# Tuning a nanobody against a Chlamydia YbjN domain protein

The target was a YbjN domain-containing protein from Chlamydia, possibly just one domain of it, and the binder was a 123-residue nanobody. All structures and outcomes here came from computation, not from experiments.

Target sequence: MTTWTLNHNNLTKFLTHAQLEPSLERESGLIYITVPAGEHELPLFFVIRNEGEVLQLVCYFPYQIQQNQRDTTARLLHLVNRDIDIPGFGMDEEQNIIFYRLVIPCLKGEINEDLLRVYIDTIKLICDSFFHAIGLISTGNMDLDELKKQAKLENNQSDQLEP

Starting nanobody: QVQLVETGGGLVQPGGSLRLSCTASGFFLRFFYMYWVRQAPGKGLEWLSEIRRFNGKTSYADSVKGRFTISRDNAKNTLYLQMNSLQPDDTAVYFCAKATRRAGKNPGALDYWGQGTQVTVSS

Predicted structure:
């Protein structure tokens, strides 16, 4: 079990050795990697806070939330957050952007490498799993009731294997 | 609801300058590789410039390097092409375009195109 001091150098070293190809965003200077979701790649940012006592992971979605879809999108994200083991999704209503955010407390400014790897993999899975639904709702290409009907129809077609 | 709208074209004398703008709606520019491409009358498409998603690294065709500058303003969701030292052979319709995956110098790999703006360099 490998633990190291959480700082920019060690985080970059870990991400590089894990073959995750870390880089810096020009405007913010933040460390990020890209993660696949649908046909897109999303930025997953690593934000070190409180001198290494907190690591924040934030993955942003490329869709602008349409003005008339803000309430429906918020409701979708609530429902999705109930269904995942490590929530969660949020939205910035001033910038109309959707994100997944995870905050990891790092006792004594140290982080466990294996745990960080699990969180990164979990974020990849969660963001990819909900990318399409979030896109459809936030852009107004499906309403929430229609999305629920589609999900119910797909589950009924596979009912032989489920309760 | 995805749109790219180019503006800023027009008539300019040789040696002059123009700044093209491309405003995006429905998506955030910084998530995509963004391109300027032009098509001169009776010619094929010519790749001019790329700005990469997130890190903002830029690249240019040899024909425009040193004269043209691509940039973006993420707050305005707008892509720019500053064109200096324009010559008659820069006359073309100029398009902005996006790609989810890096298209490189291949205009055929671009996902979505604006309607284009005419630039005419003539005395």
């Amino acid at each position: 079990m490998t633990t190291w001091t959480l700082n920019h150098n060690n985080l970059t070293k870990f991400l590089t050795h894990a073959q995750l190809e870390p880089s810096l965003e020009r405007e913010s200077g933040l460390i990020y990697i890209t993660v696949p979701a649908g046909e897109h790649e999303l930025p997953l940012f690593f934000v070190i806070r409180n001198e290494g006592e907190v690591l924040q992971l934030v993955c942003y979605f490329p869709y602008q939330i349409q003005q008339n879809q803000r309430d429906t999108t918020a409701r979708l994200l609530h429902l999705v957050n109930r269904d995942i083991d490590i929530p969660g999704f949020g939205m910035d209503e001033e910038q109309n952007i959707i994100f997944y955010r995870l905050v990891i407390p790092c006792l004594k400014g140290e982080i466990n490498e294996d745990l960080l790897r699990v969180y990164i993999d979990t974020i990849k899975l969660i963001c990819d799993s909900f990318f399409h639904a979030i896109g459809l709702i936030s852009t107004g290409n499906m309403d929430l009731d229609e999305l629920k009907k589609q999900a119910k129809l797909e589950n009924n077609q596979s009912d032989q294997l489920e309760p | 609801q995805v749109q790219l709208v180019e503006t800023g074209g027009g008539l300019v004398q040789p040696g002059g300058s123009l700044r093209l703008s491309c405003t995006a709606s429905g998506f955030f520019l910084r998530f995509f590789y963004m391109y300027w491409v032009r098509q001169a009358p009776g010619k094929g498409l010519e790749w001019l410039s790329e700005i990469r998603r997130f890190n903002g690294k830029t690249s240019y065709a040899d024909s425009v390097k040193g004269r043209f500058t691509i940039s973006r303003d993420n707050a305005k969701n707008t892509l720019y092409l500053q064109m200096n030292s324009l010559q008659p052979d820069d006359t073309a319709v100029y398009f902005c375009a996006k790609a989810t995956r890096r298209a490189g110098k291949n205009p055929g790999a671009l996902d979505y195109w604006g309607q284009g703006t005419q630039v005419t360099v003539s005395s």

Numbering runs sequentially along each chain, with no antibody scheme.

The starting design bound mainly through its CDR1 and CDR2 loops in the model. In CDR1, F28 and F31 settled around the target's P62 and I97, while the backbone of G26 hydrogen-bonded to target Q64. In CDR2, R53 formed a salt bridge with target E41, and F54 rested on the target's Y32, T34 and P43. Elsewhere, framework residue N74 hydrogen-bonded to target E27, and T100 in CDR3 touched target H40.

Each mutant was made from the current lead, meaning the best design up to that point.

## 1. F28L

The binder's F28 lay against target P62, Y63, Q64, N96 and I97, with a backbone hydrogen bond to P62. With F28L, predicted binding improved, and this mutant became the current lead.

Leucine lost N96 and the hydrogen bond but kept the rest. Binder R30 gained contact with target F45, and binder N55 a backbone bond to target R26. Binder F31 traded target I97 for L42, and neighboring F32 lost its contacts. The smaller hydrophobic side chain may have let both loops settle more comfortably.

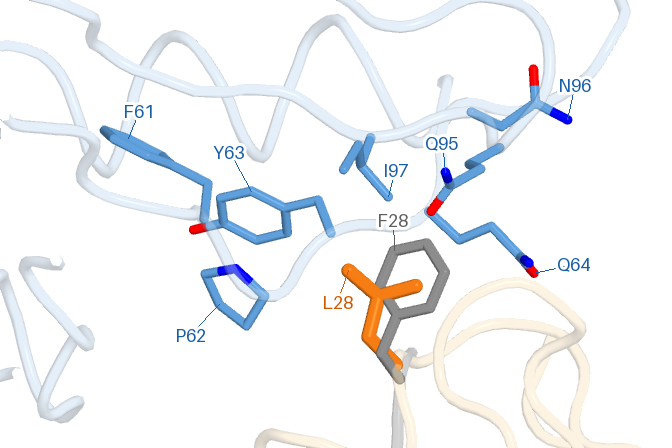
F28L beside target residues including P62, Y63 and I97, with the old side chain gray, the new one orange and the target's residues blue. Dashes in these pictures mark polar contacts in a single prediction; some don't hold up in repeat predictions, and the text doesn't count them.

## 2. G26A/L28T

In CDR1, G26 hydrogen-bonded to target Q64, and L28 covered target P62, Y63, Q64 and I97. G26A/L28T yielded a binder predicted to grip the target far less firmly than the current lead.

No reliable pose emerged. Alanine may have restricted a backbone that needed glycine's freedom, or threonine may have been too short and polar for leucine's patch.

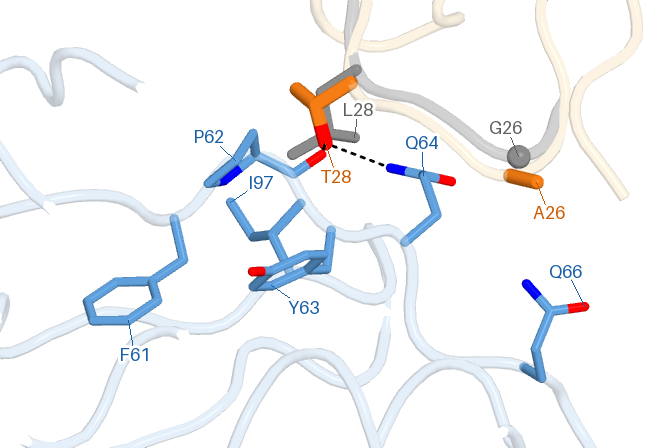
G26A/L28T with target F61, P62, Y63, Q64, Q66 and I97.

## 3. R30K/N55D

R30 in CDR1 formed a salt bridge with target E25 and leaned on F45, while N55 in CDR2 made backbone hydrogen bonds with target R26 and Y32. Honestly, the R30K/N55D mutant looked like a big step backward in the predictions.

It could not be placed with confidence. Lysine keeps the charge but lacks arginine's flat tip, and aspartate brings negative charge toward an acidic stretch of the target. Either could have been responsible.

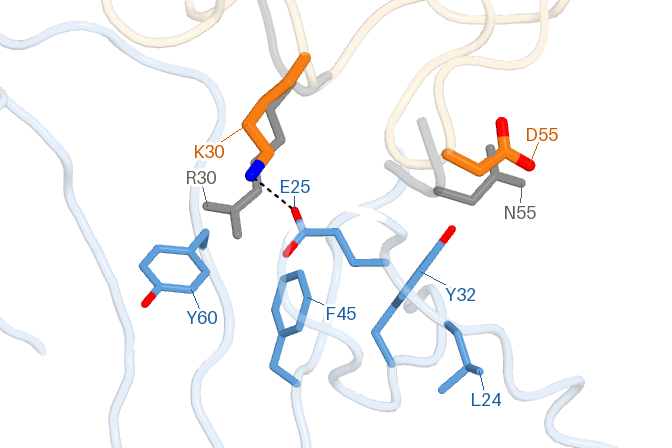
R30K/N55D with target L24, E25, Y32, F45 and Y60.

## 4. F31P/F54L

The binder's F31 nestled among target L42, P43, Y60, F61 and P62, and its F54 lay on target Y32, T34 and P43. In silico, F31P/F54L sharply lowered the expected affinity.

The mutant had no dependable binding pose. Removing an aromatic ring from each loop probably cost hydrophobic packing, though this pair could not show which loss mattered.

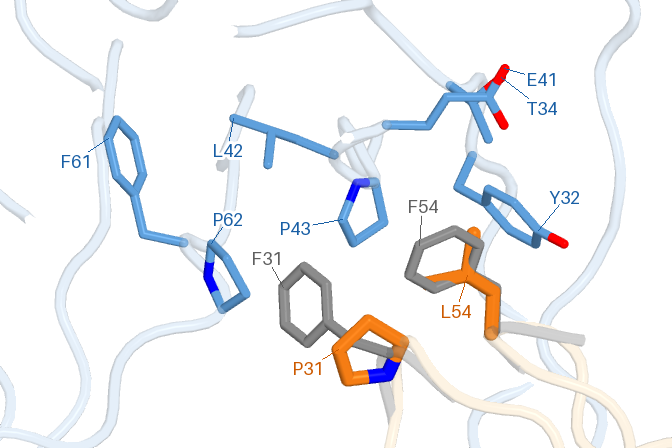
F31P/F54L laid onto the earlier design's pose, near target Y32, T34, P43, F61 and P62.

## 5. F31P

This mutant changed only binder F31, the ring lying between target P43 and the Y60 to P62 stretch. With F31P, modelled binding weakened drastically.

Again no convincing pose formed, so proline alone was enough to do the damage. It removes the ring and also constrains the backbone, and either effect could have unseated CDR1.

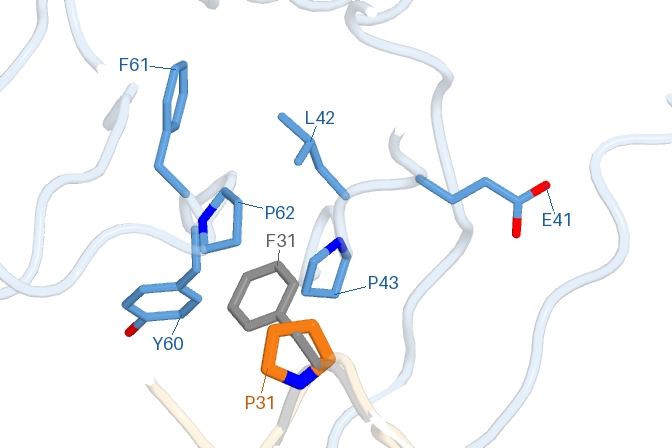
F31P laid onto the earlier design's pose, near target L42, P43, Y60, F61 and P62.

## 6. L28F/F54M

Binder L28, on target P62 to Q64 and I97, returned to phenylalanine, while binder F54, on target Y32, T34 and P43, became methionine. L28F/F54M yielded a binder with a far looser predicted grip than the current lead.

Its placement was uncertain. Because the starting design had docked with F28, suspicion fell on F54M. A flexible chain may be a poor substitute for a flat ring beside target Y32.

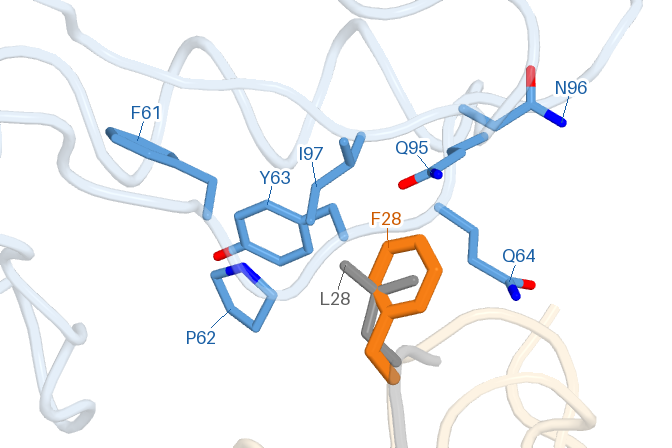
L28F with target F61 to Q64 and Q95 to I97.

## 7. N55S

N55 in CDR2 touched target Y32 and made backbone hydrogen bonds with it and R26. The N55S mutant looked like an improvement in the predictions and became the current lead.

Serine preserved those contacts, and binder R30 now also reached target Y60. Since the bonds ran through the backbone, a small, neutral side chain may simply have fitted more easily.

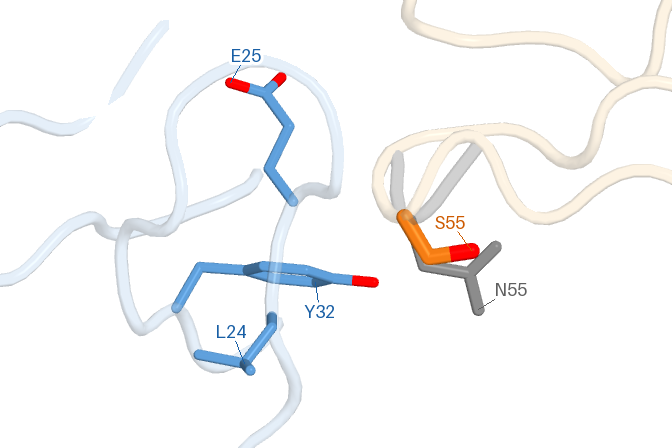
N55S with target L24, E25 and Y32.

## 8. S55I

Next the binder's new S55, with its backbone links to target R26 and Y32, became isoleucine. In silico, S55I greatly lowered the expected affinity.

No trustworthy pose was found. Isoleucine branches close to the backbone and may have crowded a spot where the two chains approached closely.

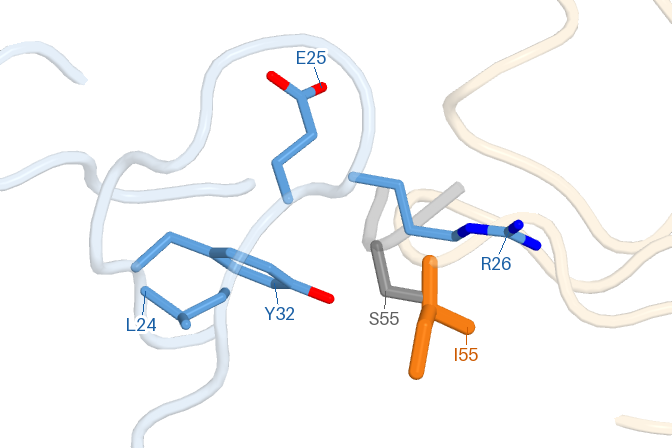
S55I with target L24, E25, R26 and Y32.

## 9. F32Y/K105R

Neither F32 in CDR1 nor K105 in CDR3 had a lasting contact with the target. With F32Y/K105R, computed binding improved, and both changes were carried forward.

The binder's new Y32 only grazed target H40, and its R105 made no consistent contact. The contacts did not explain the gain, and neither change could be credited alone.

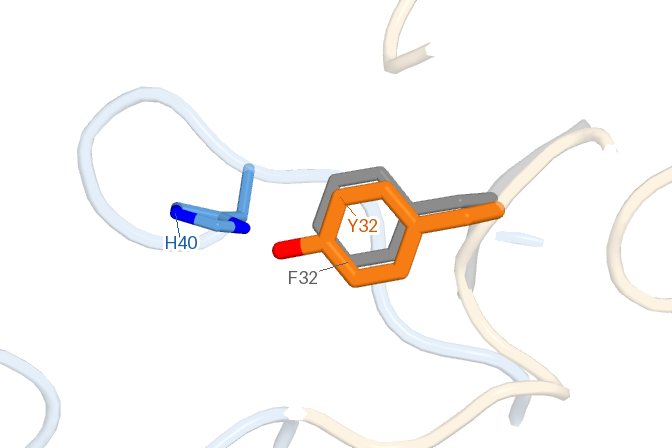
F32Y with target H40.

## 10. F54R/S55M

In CDR2, F54 pressed against target Y32, T34, E41 and P43, while S55 held its backbone bonds to target R26 and Y32. F54R/S55M yielded a binder expected to hold the target far less firmly than the current lead.

It had no well-defined pose. Arginine put a charge where a hydrophobic ring had been, and methionine added bulk where serine had fitted. Either might have dislodged the loop.

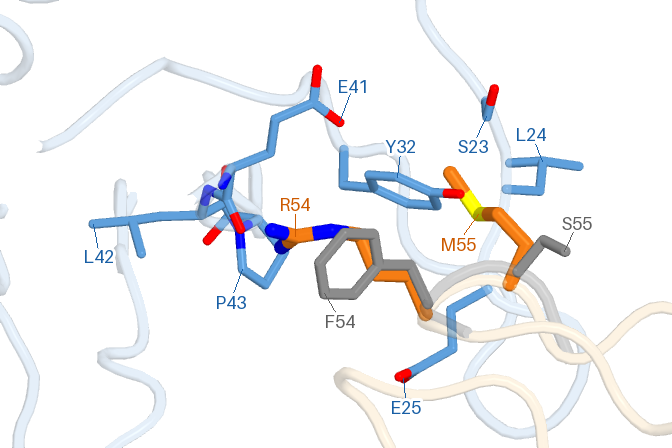
F54R/S55M laid onto the earlier design's pose, near target L24, E25, Y32, E41 and P43.

## 11. R53Y/T58N

Also in CDR2, R53 paired its positive charge with target E41, and T58 just brushed target R26. Honestly, the R53Y/T58N mutant looked like a major setback for predicted binding.

The complex could not be modelled reliably. Tyrosine cannot replace the salt bridge, which was a plausible cause, although T58N may have contributed.

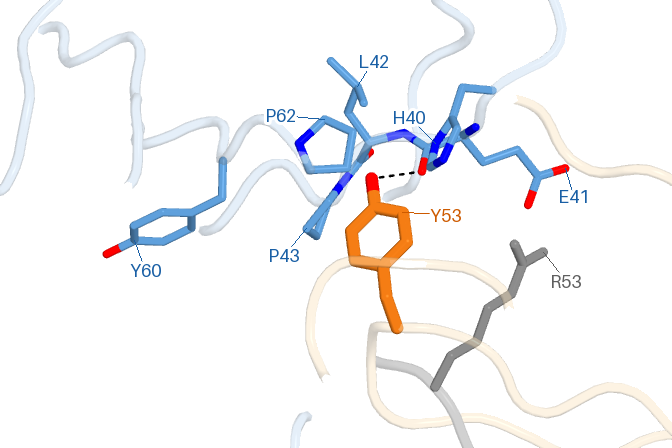
R53Y with target H40 to P43, Y60 and P62.

## 12. R52E/G108S

R52 in CDR2 and G108 in CDR3 both lacked stable contacts with the target. In silico, R52E/G108S raised the expected affinity, making this the current lead.

Neither new residue engaged the target, so direct contacts offered no explanation. The charge reversal or the stiffer serine backbone might have influenced loop shape, but the two were not tested separately.

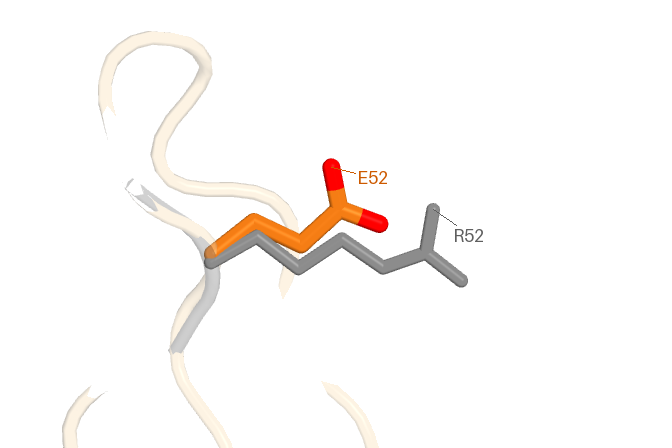
R52E, with no target residue close enough to be drawn.

## 13. I51V

I51, at the start of CDR2, made only glancing contact with target E27. With I51V, predicted binding held about steady, and the current lead stayed.

The shorter valine lost that touch, while binder F54 picked up contact with target E41. Trimming one carbon at the interface's margin apparently mattered little.

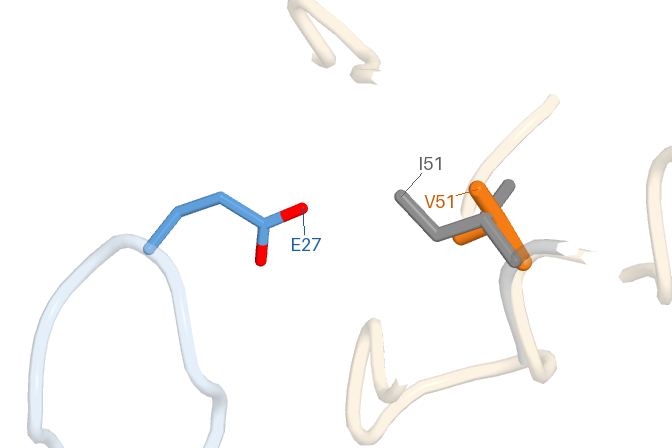
I51V with target E27.

## 14. L28M/T58Q

Binder L28 still covered target P62, Y63, Q64 and I97, and binder T58 by now hydrogen-bonded to target R26. L28M/T58Q yielded a binder predicted to grip less firmly than the current lead.

Methionine kept only P62 and I97, and glutamine merely skimmed R26. Thinner packing, the missing hydrogen bond or both could account for the decline.

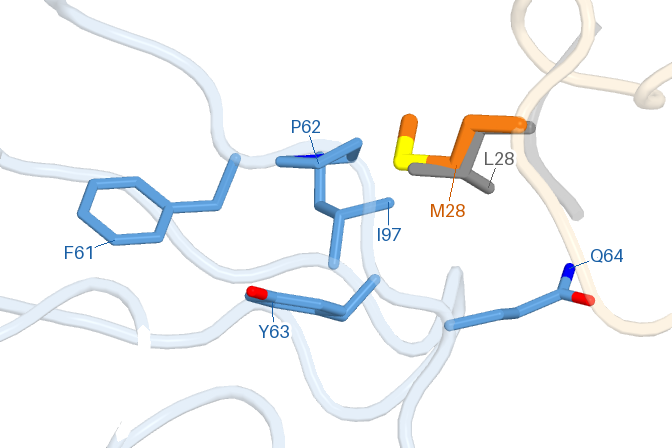
L28M with target F61 to Q64 and I97.

## 15. R53L

This change replaced only binder R53, the salt-bridge partner of target E41. The R53L mutant looked like a large step backward in the modelling.

No credible pose remained. Leucine, like tyrosine before it, carries no charge, and this single change strengthened the case that pairing with E41 helped anchor CDR2.

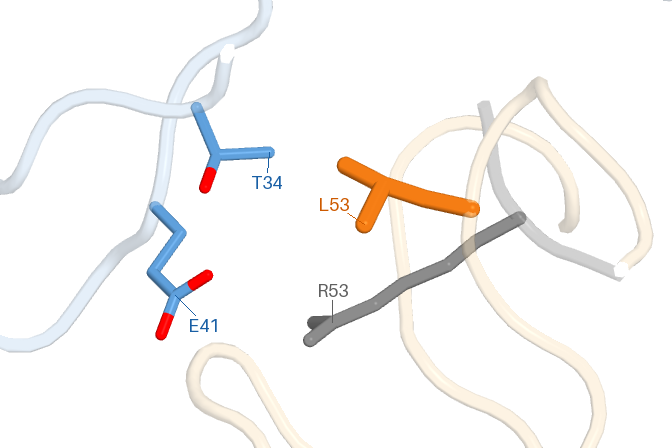
R53L with target T34 and E41.

## 16. L28P

The binder's L28, spanning target P62 to Q64 and I97, became proline. In silico, L28P cut the expected affinity steeply.

Proline touched target Q95 and I97 but lost the P62 to Q64 loop. Its short, rigid ring probably could not cover the patch as leucine did.

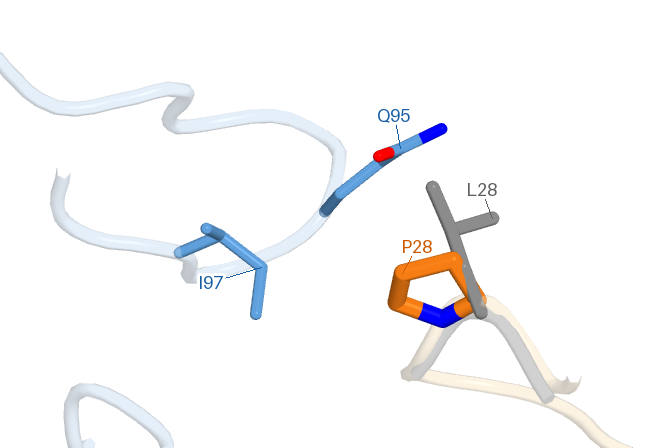
L28P with target Q95 and I97, the old binder laid onto the new pose.

## 17. F27Y

F27 in CDR1 scarcely reached target Q64. With F27Y, predicted binding weakened, and the change was dropped.

Tyrosine settled against target Y63, and binder L28 gained a backbone bond to target P62. However, the binder's framework residue R72 lost its salt bridges to target E25 and E27. The local gains seem to have been outweighed by that loss.

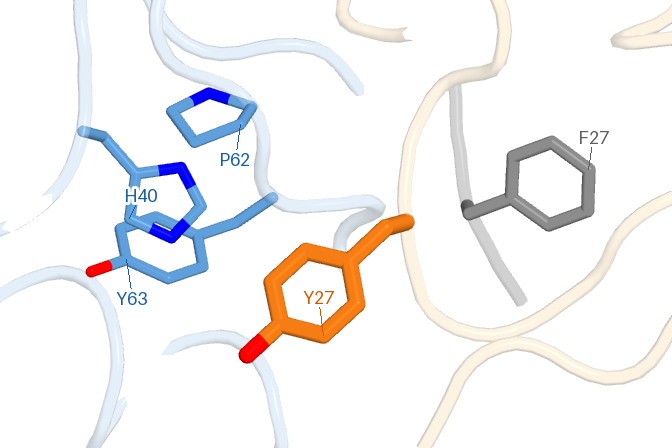
F27Y with target H40, P62 and Y63.

## The final design

The best design was mutant 12, carrying F28L/F32Y/R52E/N55S/K105R/G108S. Its predicted binding was far better than the starting design's, though confidence in the modelled interface was only moderate.

Final sequence: QVQLVETGGGLVQPGGSLRLSCTASGFLLRFYYMYWVRQAPGKGLEWLSEIERFSGKTSYADSVKGRFTISRDNAKNTLYLQMNSLQPDDTAVYFCAKATRRAGRNPSALDYWGQGTQVTVSS

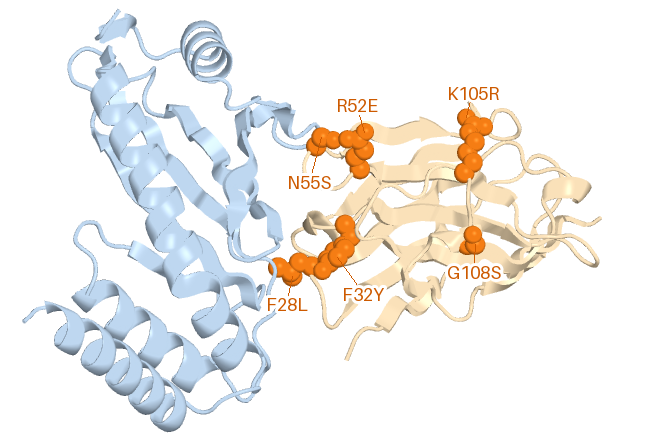
The whole final complex, with the target pale blue, the binder pale orange and side chains that differ from the start as orange spheres.

## What this target wants from a binder

In CDR1, the predictions favor hydrophobic cover around target P62. Leucine did best at binder position 28, and F31 filled the neighboring patch by target P43, Y60 and F61. The backbone of binder G26 added a bond to target Q64.

In CDR2, they favor a small, neutral serine at 55, where the backbone meets target R26 and Y32, with binder G56 and T58 also bonding to R26. Phenylalanine at 54 looks worth keeping, although it was only ever replaced alongside another change.

They also favor arginines facing the target's glutamates: binder R53 with E41, R30 with E25, and R72 with E25 and E27. The changes at binder positions 32, 52, 105 and 108 helped in pairs, for reasons the contacts left unclear.

The predictions argue against proline at binder position 28 or 31, a bulky side chain at 55, an uncharged one at 53, and new CDR1 contacts that come at the expense of R72's salt bridges.